# Editing a nanobody against a DsrE family protein

The target is a DsrE family protein from the PVC group.

Target sequence: MKVAIIVISDPQSGGDEAEGRAINALVLAHECKEGGDEVALIFKGAGTRWPERLSRLDHRASALYNSVRDTVRGASRTCAKNFGAAESAVAAGVPLIADTPLAGTEGVLGLRPYLADDWKLVVF

Starting nanobody, numbered sequentially along the chain: QVQLVESGGGLVQPGGSLRLSCAASGFTVRKYVIAWFRQAPGKEREGVSWLYASTDVTTYVDSVKDRFTISRHNANNTVYLQMNMLKPEDTAIYYCAAISPLALGVSAENADYWGQGTQVTVSS

The predicted pose of the binder on its target:
């Protein structure tokens, strides 16, 4: 099975709900990885702030993140720029993806290619 | 039965090196975070280094960064801690622990399994 897991929730302003969404996204990545599935973990929107937060040793989800880190495909370039997360995502080792043109931007990480290639998409 | 067994401790001069071993039996290291903790006399047990065995990601506390290296050898189900440039403040009992990646934290209270500890003493 091919699963794309998209994290949009905002660690900066979203409180416990955003953290719960991110943790559940990571749990799904873990479940699918252990099940032998192909997993793509993707950060878009305000979710582009997560790579830095999840890389902190004292973040309670850091063990789970580091255990599924090989599933990370990237963070959307324009999203990361707009949310002030471009440098922090790169410093956390997450590539900025701009494979889909969007007029007036430097490009975004597109989701349509995943839909077209029969990935199951889950948004958190 | 699950078991973690540390070895390689001893007395060493400041600036010296030691390699600690943590041999695991009764479980698969690959599914865990394998961590080294240490406890100096009169102090609380503190984390030192973590190996996220499913991805081979490694993390360190700042005080040992660039001096200690955690690694594993899959054939032996064994994790190592190479300790270089040892200082008197590194004197402690060193413990190996296994932490589930699903535990929401990487502190001592999150560990499922512990070894017996091995003493490291730097200088007289």
């Amino acid at each position: 099975m091919k699963v794309a897991i998209i994290v949009i929730s905002d660690p900066q302003s979203g409180g416990d709900e955003a953290e719960g969404r991110a943790i559940n996204a990571l749990v799904l990545a873990h479940e699918c990885k252990e099940g032998g599935d192909e997993v793509a973990l993707i950060f878009k929107g305000a979710g582009t702030r997560w790579p830095e937060r999840l890389s902190r040793l004292d973040h309670r989800a850091s063990a789970l993140y580091n255990s599924v880190r090989d599933t990370v495909r990237g963070a959307s370039r324009t999203c990361a720029k707009n949310f002030g997360a471009a440098e922090s995502a790169v410093a956390a080792g997450v590539p900025l993806i701009a494979d889909t043109p969007l007029a007036g931007t430097e490009g975004v990480l597109g989701l349509r290619p995943y839909l077209a290639d029969d990935w199951k998409l889950v948004v958190f | 039965q699950v078991q973690l067994v540390e070895s390689g401790g001893g007395l060493v001069q400041p600036g010296g090196s030691l390699r600690l071993s943590c041999a695991a039996s009764g479980f698969t290291v690959r599914k865990y975070v394998i961590a080294w903790f240490r406890q100096a006399p009169g102090k609380e047990r503190e984390g030192v280094s973590w190996l996220y065995a499913s991805t081979d990601v490694t993390t360190y506390v700042d005080s040992v960064k660039d001096r200690f290296t955690i690694s594993r050898h899959n054939a032996n189900n064994t994790v190592y801690l190479q300790m270089n440039m040892l200082k008197p403040e590194d004197t402690a009992i060193y413990y190996c622990a296994a932490i589930s990646p699903l535990a929401l934290g990487v502190s001592a209270e999150n560990a499922d399994y512990w070894g017996q500890g091995t003493q490291v003493t730097v200088s007289s």

Every structure and effect on binding described here is computed, not measured.

## Leucine 104 to glutamine

The first step changes leucine 104 to glutamine in the binder's CDR3, and predicted affinity is essentially unchanged. Leucine rests against target Arg60, whereas glutamine hydrogen-bonds to it, and a backbone hydrogen bond appears between binder Pro101 and target Leu64. Arginine offers both an aliphatic stem and a polar tip, which may explain why either partner serves. The starting design remains the baseline, the best design so far.

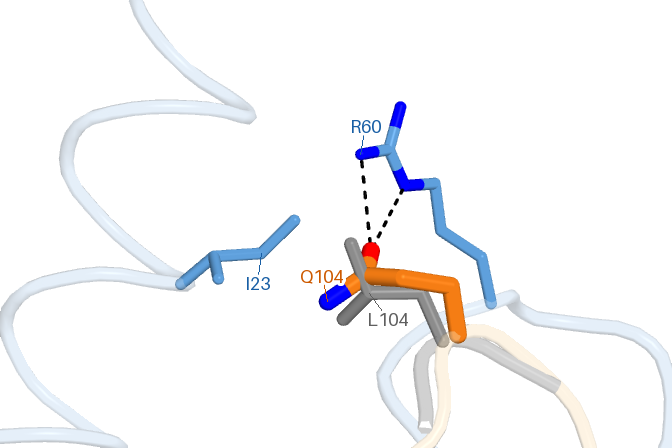
Leucine 104 to glutamine, with the old side chain gray, the new one orange, and target Ile23 and Arg60 blue. Dashes in these pictures mark polar contacts in a single prediction; only those that persist from model to model count as bonds in the text.

## Tyrosine 52 to asparagine

Changing tyrosine 52 to asparagine in CDR2 is predicted to be severely damaging. The tyrosine lies against Ala63 and Asn66 on a target helix, and without it the binder cannot be placed reliably. A short amide probably cannot cover the same surface. The baseline stands.

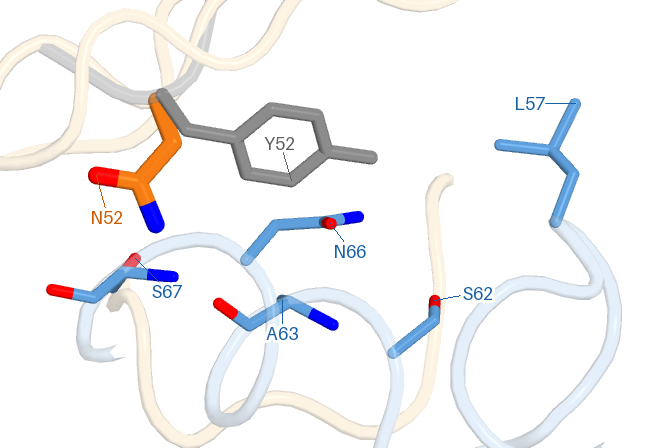
Tyrosine 52 to asparagine, overlaid on the baseline pose beside target Ala63 and Asn66.

## Tyrosine 52 to tryptophan

With tyrosine 52 changed to tryptophan, predicted affinity decreases. The indole keeps the packing against target Ala63 and Asn66, extends to Ser67 and hydrogen-bonds to the Ala63 backbone. Binder Thr59 and Pro101 also gain contact with target Leu57 and His30, respectively. These additions do not explain the decline, and tyrosine stays.

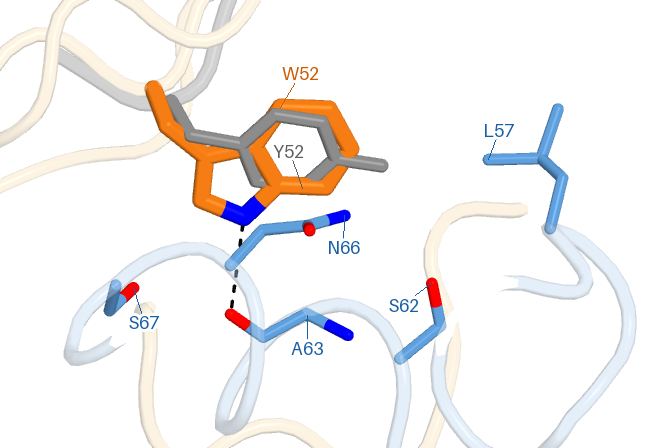
Tyrosine 52 to tryptophan, with target Ala63, Asn66 and Ser67.

## Valine 33 to tyrosine

Editing valine 33 to tyrosine in CDR1 sharply decreases predicted affinity. Valine only grazes target Ala63 and Ser67, and the variant has no dependable binding geometry. There may be too little room beside the helix for an aromatic ring. Valine is retained.

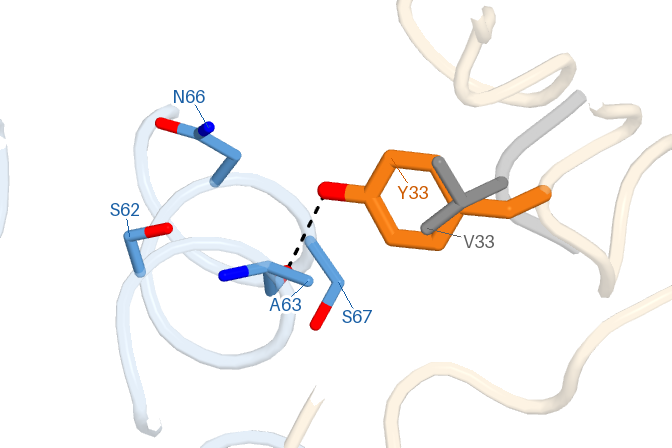
Valine 33 to tyrosine, near target Ala63 and Ser67.

## Threonine 55 to serine and leucine 104 to glutamine

This step pairs threonine 55 to serine in CDR2 with leucine 104 to glutamine, and predicted affinity increases. Serine preserves threonine's hydrogen bond to the target Asn66 backbone and its packing against Ser67 and Asp70, while the glutamine only brushes target Arg60. Elsewhere, binder Ser54 gains a hydrogen bond to target Lys33, binder Val57 meets target Arg69, and binder Pro101 forms its backbone bond with target Leu64.

Because the glutamine edit is neutral alone, losing threonine's methyl group may be what lets CDR2 settle, although the serine edit is not tested separately. Both edits enter the baseline.

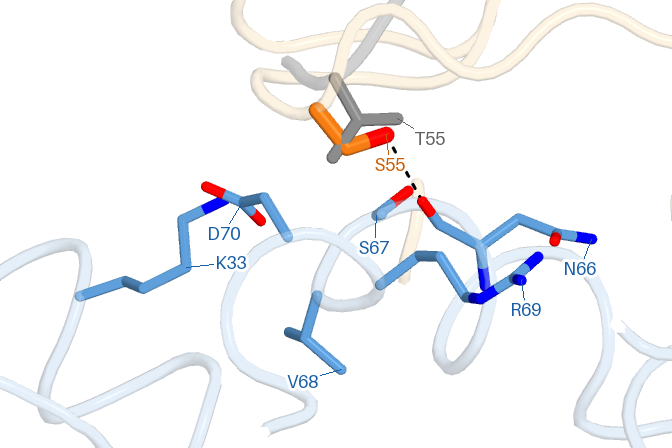
Threonine 55 to serine, with target Lys33, Asn66, Ser67 and Asp70.

## Serine 54 to isoleucine and serine 55 to asparagine

Together, serine 54 to isoleucine and serine 55 to asparagine are predicted to be highly damaging. In the baseline, these CDR2 serines hydrogen-bond to target Lys33 and the backbone of Asn66 and Ser67. The variant yields no credible complex and is discarded. Added bulk or lost hydroxyls could be responsible, at either position.

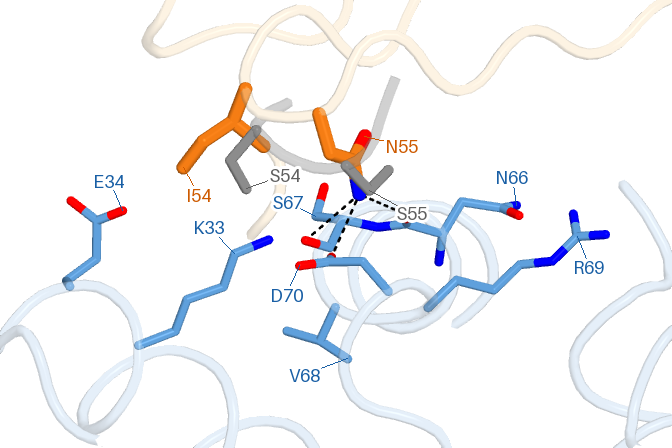
Serine 54 to isoleucine and serine 55 to asparagine, with target Lys33, Asn66 and Ser67.

## Tyrosine 52 to glycine

Predicted affinity decreases steeply on changing tyrosine 52 to glycine. No side chain remains to cover target Ala63 and Asn66, and the binder's placement becomes uncertain. As with asparagine, loss of the ring's packing is the likely cause. The baseline is unchanged.

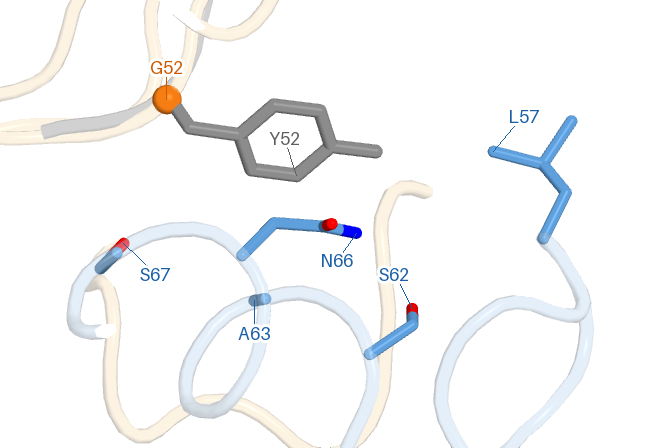
Tyrosine 52 to glycine, superimposed on the baseline pose near target Ala63 and Asn66.

## Tyrosine 52 to leucine and serine 55 to alanine

Combining tyrosine 52 to leucine with serine 55 to alanine greatly decreases predicted affinity. The pair removes the ring lying on target Ala63 and Asn66 and a hydroxyl near the Asn66 backbone, and no reliable arrangement emerges. Branched leucine may be a poor substitute for a flat ring, but the two effects cannot be separated. Neither edit is kept.

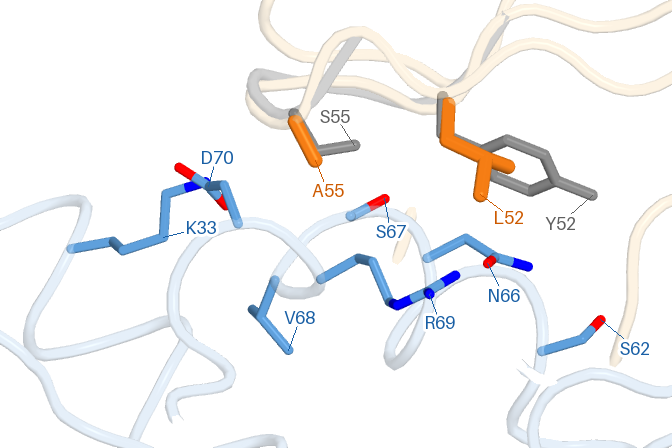
Tyrosine 52 to leucine and serine 55 to alanine, overlaid on the baseline pose with target Asn66, Ser67 and Asp70.

## Serine 54 to glycine and valine 57 to aspartate

Serine 54 to glycine and valine 57 to aspartate, both in CDR2, are jointly predicted to be very damaging. The serine bonds to target Lys33 and Ser67, and the valine leans on target Asn66 and Arg69. Although aspartate might in principle pair with that arginine, the variant cannot be positioned with confidence. Lost hydrogen bonds, lost packing or a looser loop may contribute, and the baseline holds.

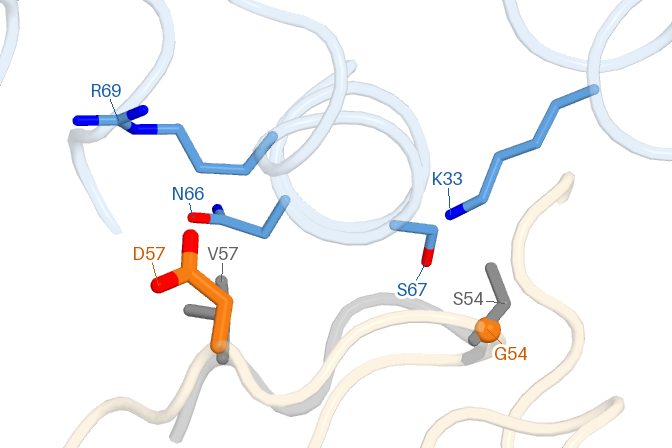
Serine 54 to glycine and valine 57 to aspartate, with target Lys33, Asn66, Ser67 and Arg69.

## Glutamine 104 to glutamate

Changing glutamine 104 to glutamate is predicted to be tolerated, without benefit. A glancing contact with target Arg60 becomes a salt bridge, whose attraction is perhaps offset by the cost of removing water from the charges. Glutamine stays in the baseline.

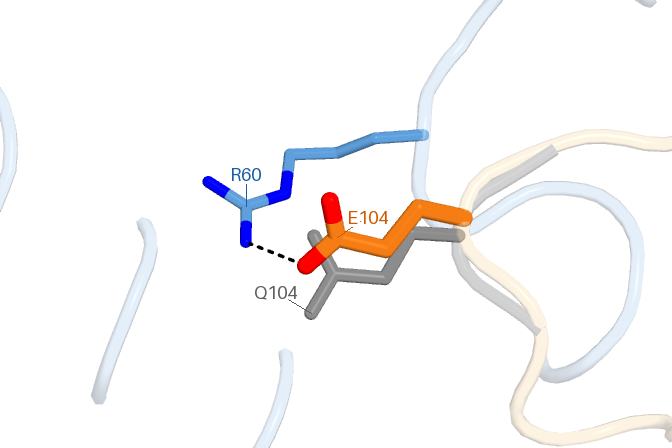
Glutamine 104 to glutamate, beside target Arg60.

## Serine 54 to threonine

Editing serine 54 to threonine leaves predicted affinity about level. Threonine also carries a hydroxyl and reproduces the hydrogen bonds to target Lys33 and the Ser67 backbone. Its extra methyl group apparently fits but adds nothing, so serine remains.

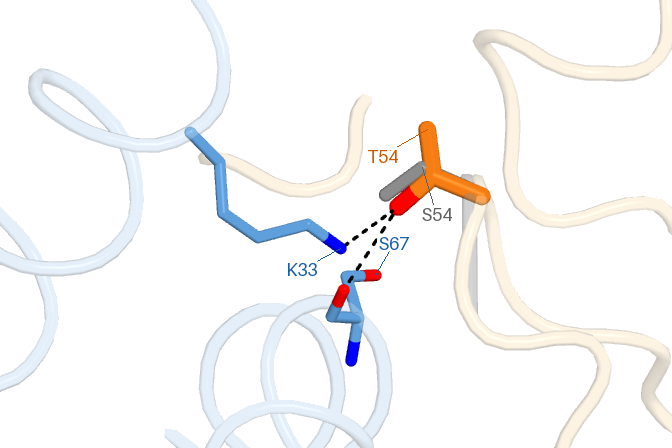
Serine 54 to threonine, with target Lys33 and Ser67.

## Serine 54 to aspartate and valine 57 to isoleucine

When serine 54 to aspartate accompanies valine 57 to isoleucine, predicted affinity decreases. Isoleucine maintains the packing against target Asn66 and Arg69. Aspartate bonds to target Lys33 through its own backbone, loses the bond to Ser67 and brings a negative charge close to target Glu34. Binder Ser55 also loses its packing against target Ser67 and Asp70. Charge repulsion is a plausible cause, though neither edit is isolated, and both are dropped.

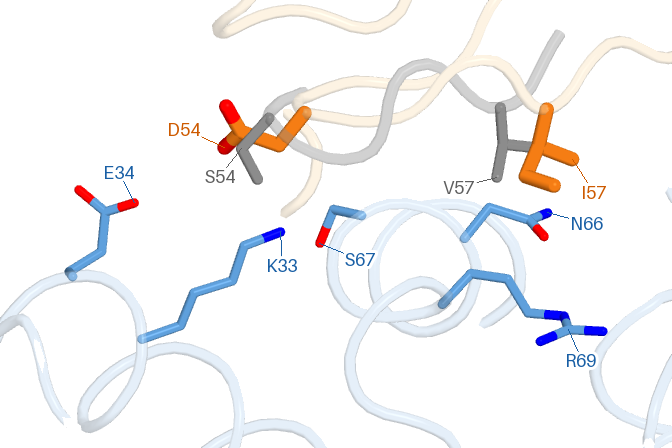
Serine 54 to aspartate and valine 57 to isoleucine, with target Lys33, Glu34, Asn66 and Arg69.

## Serine 107 to tryptophan

Changing serine 107 to tryptophan in CDR3 is predicted to be advantageous. Serine makes no lasting contact, whereas the indole reaches Leu57 and Asp58 in a target loop. Binder Thr59 also settles against Leu57, while a salt bridge between binder Lys31 and target Glu34 is lost. Covering the hydrophobic leucine appears to outweigh that loss, and the edit joins the baseline.

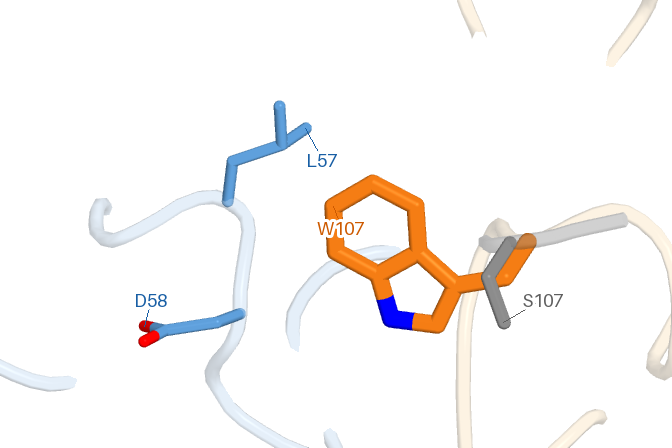
Serine 107 to tryptophan, with target Leu57 and Asp58.

## Alanine 53 to glycine

Predicted affinity increases with the CDR2 edit of alanine 53 to glycine. Alanine's backbone hydrogen-bonds to target Ser67, while glycine has no persistent contact of its own. However, binder Lys31 regains its salt bridge with target Glu34, and the backbone of binder Ser54 gains a bond to target Lys33. The benefit thus seems indirect, with glycine's conformational freedom letting nearby residues fit better. The edit is carried forward.

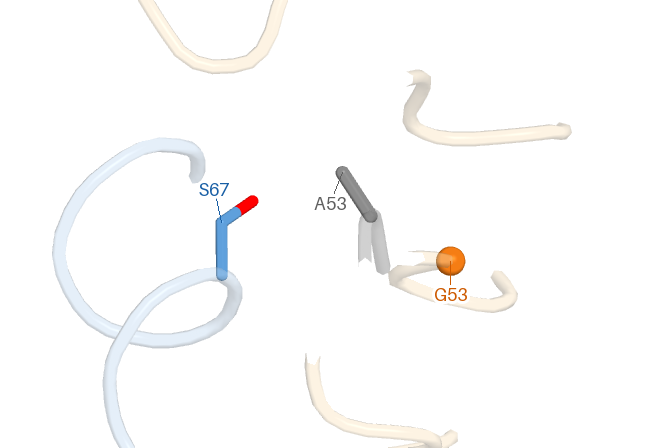
Alanine 53 to glycine, beside target Ser67.

## Serine 54 to threonine beside Gly53

Repeated on the new baseline, serine 54 to threonine is again predicted to be tolerated, with no clear gain. Threonine keeps the bond from its backbone to target Lys33 and the bond to the Ser67 backbone, but lacks serine's side-chain bond to Lys33. That bond therefore seems dispensable here. The baseline keeps serine.

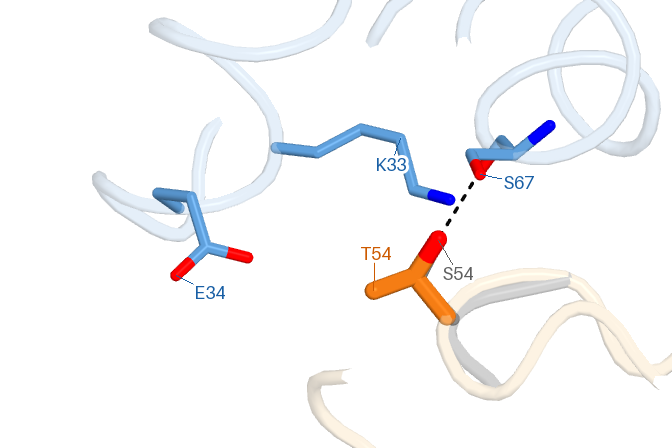
Serine 54 to threonine, with target Lys33, Glu34 and Ser67.

## Tyrosine 52 to isoleucine and serine 54 to glycine

Tyrosine 52 to isoleucine, made with serine 54 to glycine, causes a large decrease in predicted affinity. Both the ring against target Ala63 and Asn66 and the hydroxyl serving target Lys33 and Ser67 disappear, leaving no trustworthy model of the complex. The result agrees with earlier losses at binder position 52, though glycine may share the responsibility. The pair is set aside.

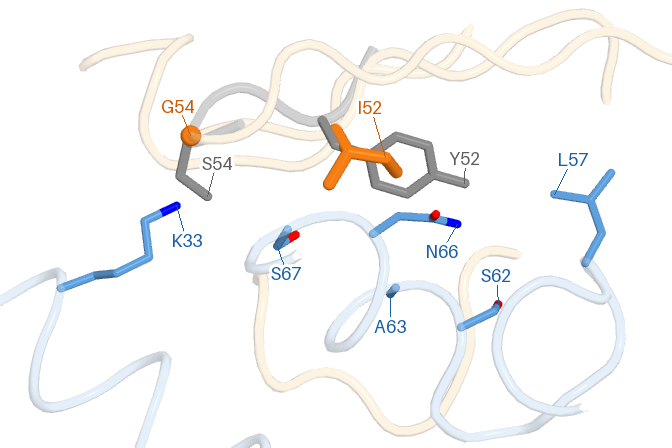
Tyrosine 52 to isoleucine and serine 54 to glycine, superimposed on the baseline pose with target Lys33, Ala63, Asn66 and Ser67.

## Serine 54 to tyrosine

The edit of serine 54 to tyrosine is predicted to be damaging. Tyrosine lies against target His30, Glu34 and Ser67, hydrogen-bonds to Glu34 and keeps its backbone bond to Lys33. It gives up serine's side-chain bonds to Lys33 and the Ser67 backbone. Threonine retains the latter and is tolerated, which suggests that this close bond matters more than broader contact. Serine is retained.

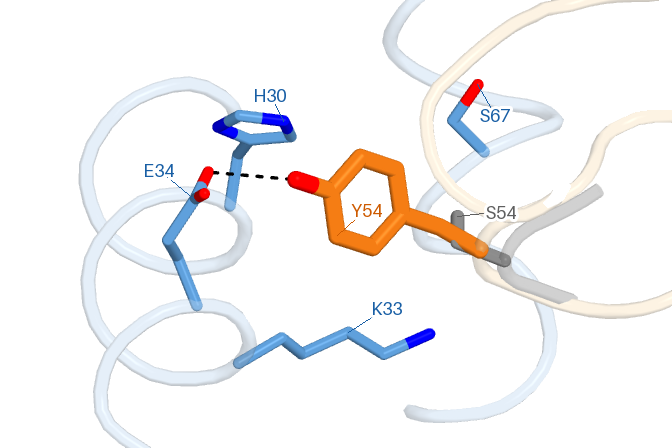
Serine 54 to tyrosine, with target His30, Lys33, Glu34 and Ser67.

## Proline 101 to alanine and leucine 102 to asparagine

Changing proline 101 to alanine and leucine 102 to asparagine in CDR3 strongly decreases predicted affinity. Both original residues press against target His30, while the proline shares a backbone hydrogen bond with target Leu64 and the leucine packs against it. The variant has no well-defined binding mode and is not kept. Reduced loop rigidity, reduced hydrophobic surface or both could account for this.

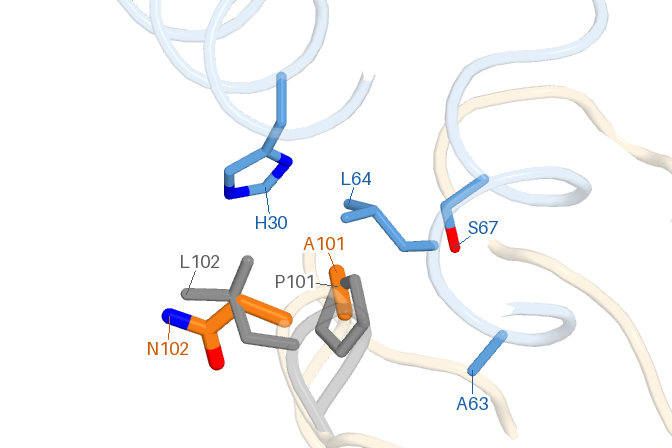
Proline 101 to alanine and leucine 102 to asparagine, overlaid on the baseline pose with target His30 and Leu64.

## The combined edits

The best design carries threonine 55 to serine, leucine 104 to glutamine, serine 107 to tryptophan and alanine 53 to glycine. Its predicted affinity is far above that of the starting nanobody, and its interface is modelled with confidence.

Final sequence: QVQLVESGGGLVQPGGSLRLSCAASGFTVRKYVIAWFRQAPGKEREGVSWLYGSSDVTTYVDSVKDRFTISRHNANNTVYLQMNMLKPEDTAIYYCAAISPLAQGVWAENADYWGQGTQVTVSS

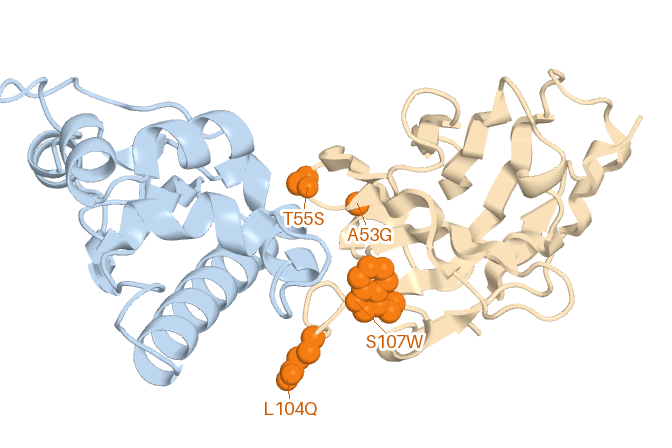
The final complex, with the target pale blue, the binder pale orange and side chains that differ from the start as orange spheres.

## What the target asks of a binder

The predictions favor a CDR2 fitted closely to the target helix bearing Ala63, Asn66 and Ser67. At binder position 52 they prefer tyrosine: tryptophan is worse, and every variant lacking an aromatic ring there is far worse. They favor a small hydroxyl side chain at 54, either serine or threonine, and glycine over alanine at 53. Serine at 55 and valine at 57 complete this surface, although the evidence for them comes from paired edits.

Around this core, the predictions favor hydrophobic packing, with binder Pro101 and Leu102 at target His30 and Leu64, and binder Trp107 joining Trp50 and Thr59 around target Leu57. Binder Val106 adds contact with target Ala63, and binder Lys31 pairs with target Glu34, though neither is varied. Binder position 104 is permissive, accepting leucine, glutamine or glutamate.

The predictions argue against tyrosine at binder positions 33 and 54, against exchanging Pro101 and Leu102 together for alanine and asparagine and, more tentatively, against a negative charge near target Glu34. An added hydrogen bond or salt bridge does not by itself raise predicted affinity, whose gains here accompany smaller residues in the CDR2 turn and a large ring reaching the target's Leu57 loop.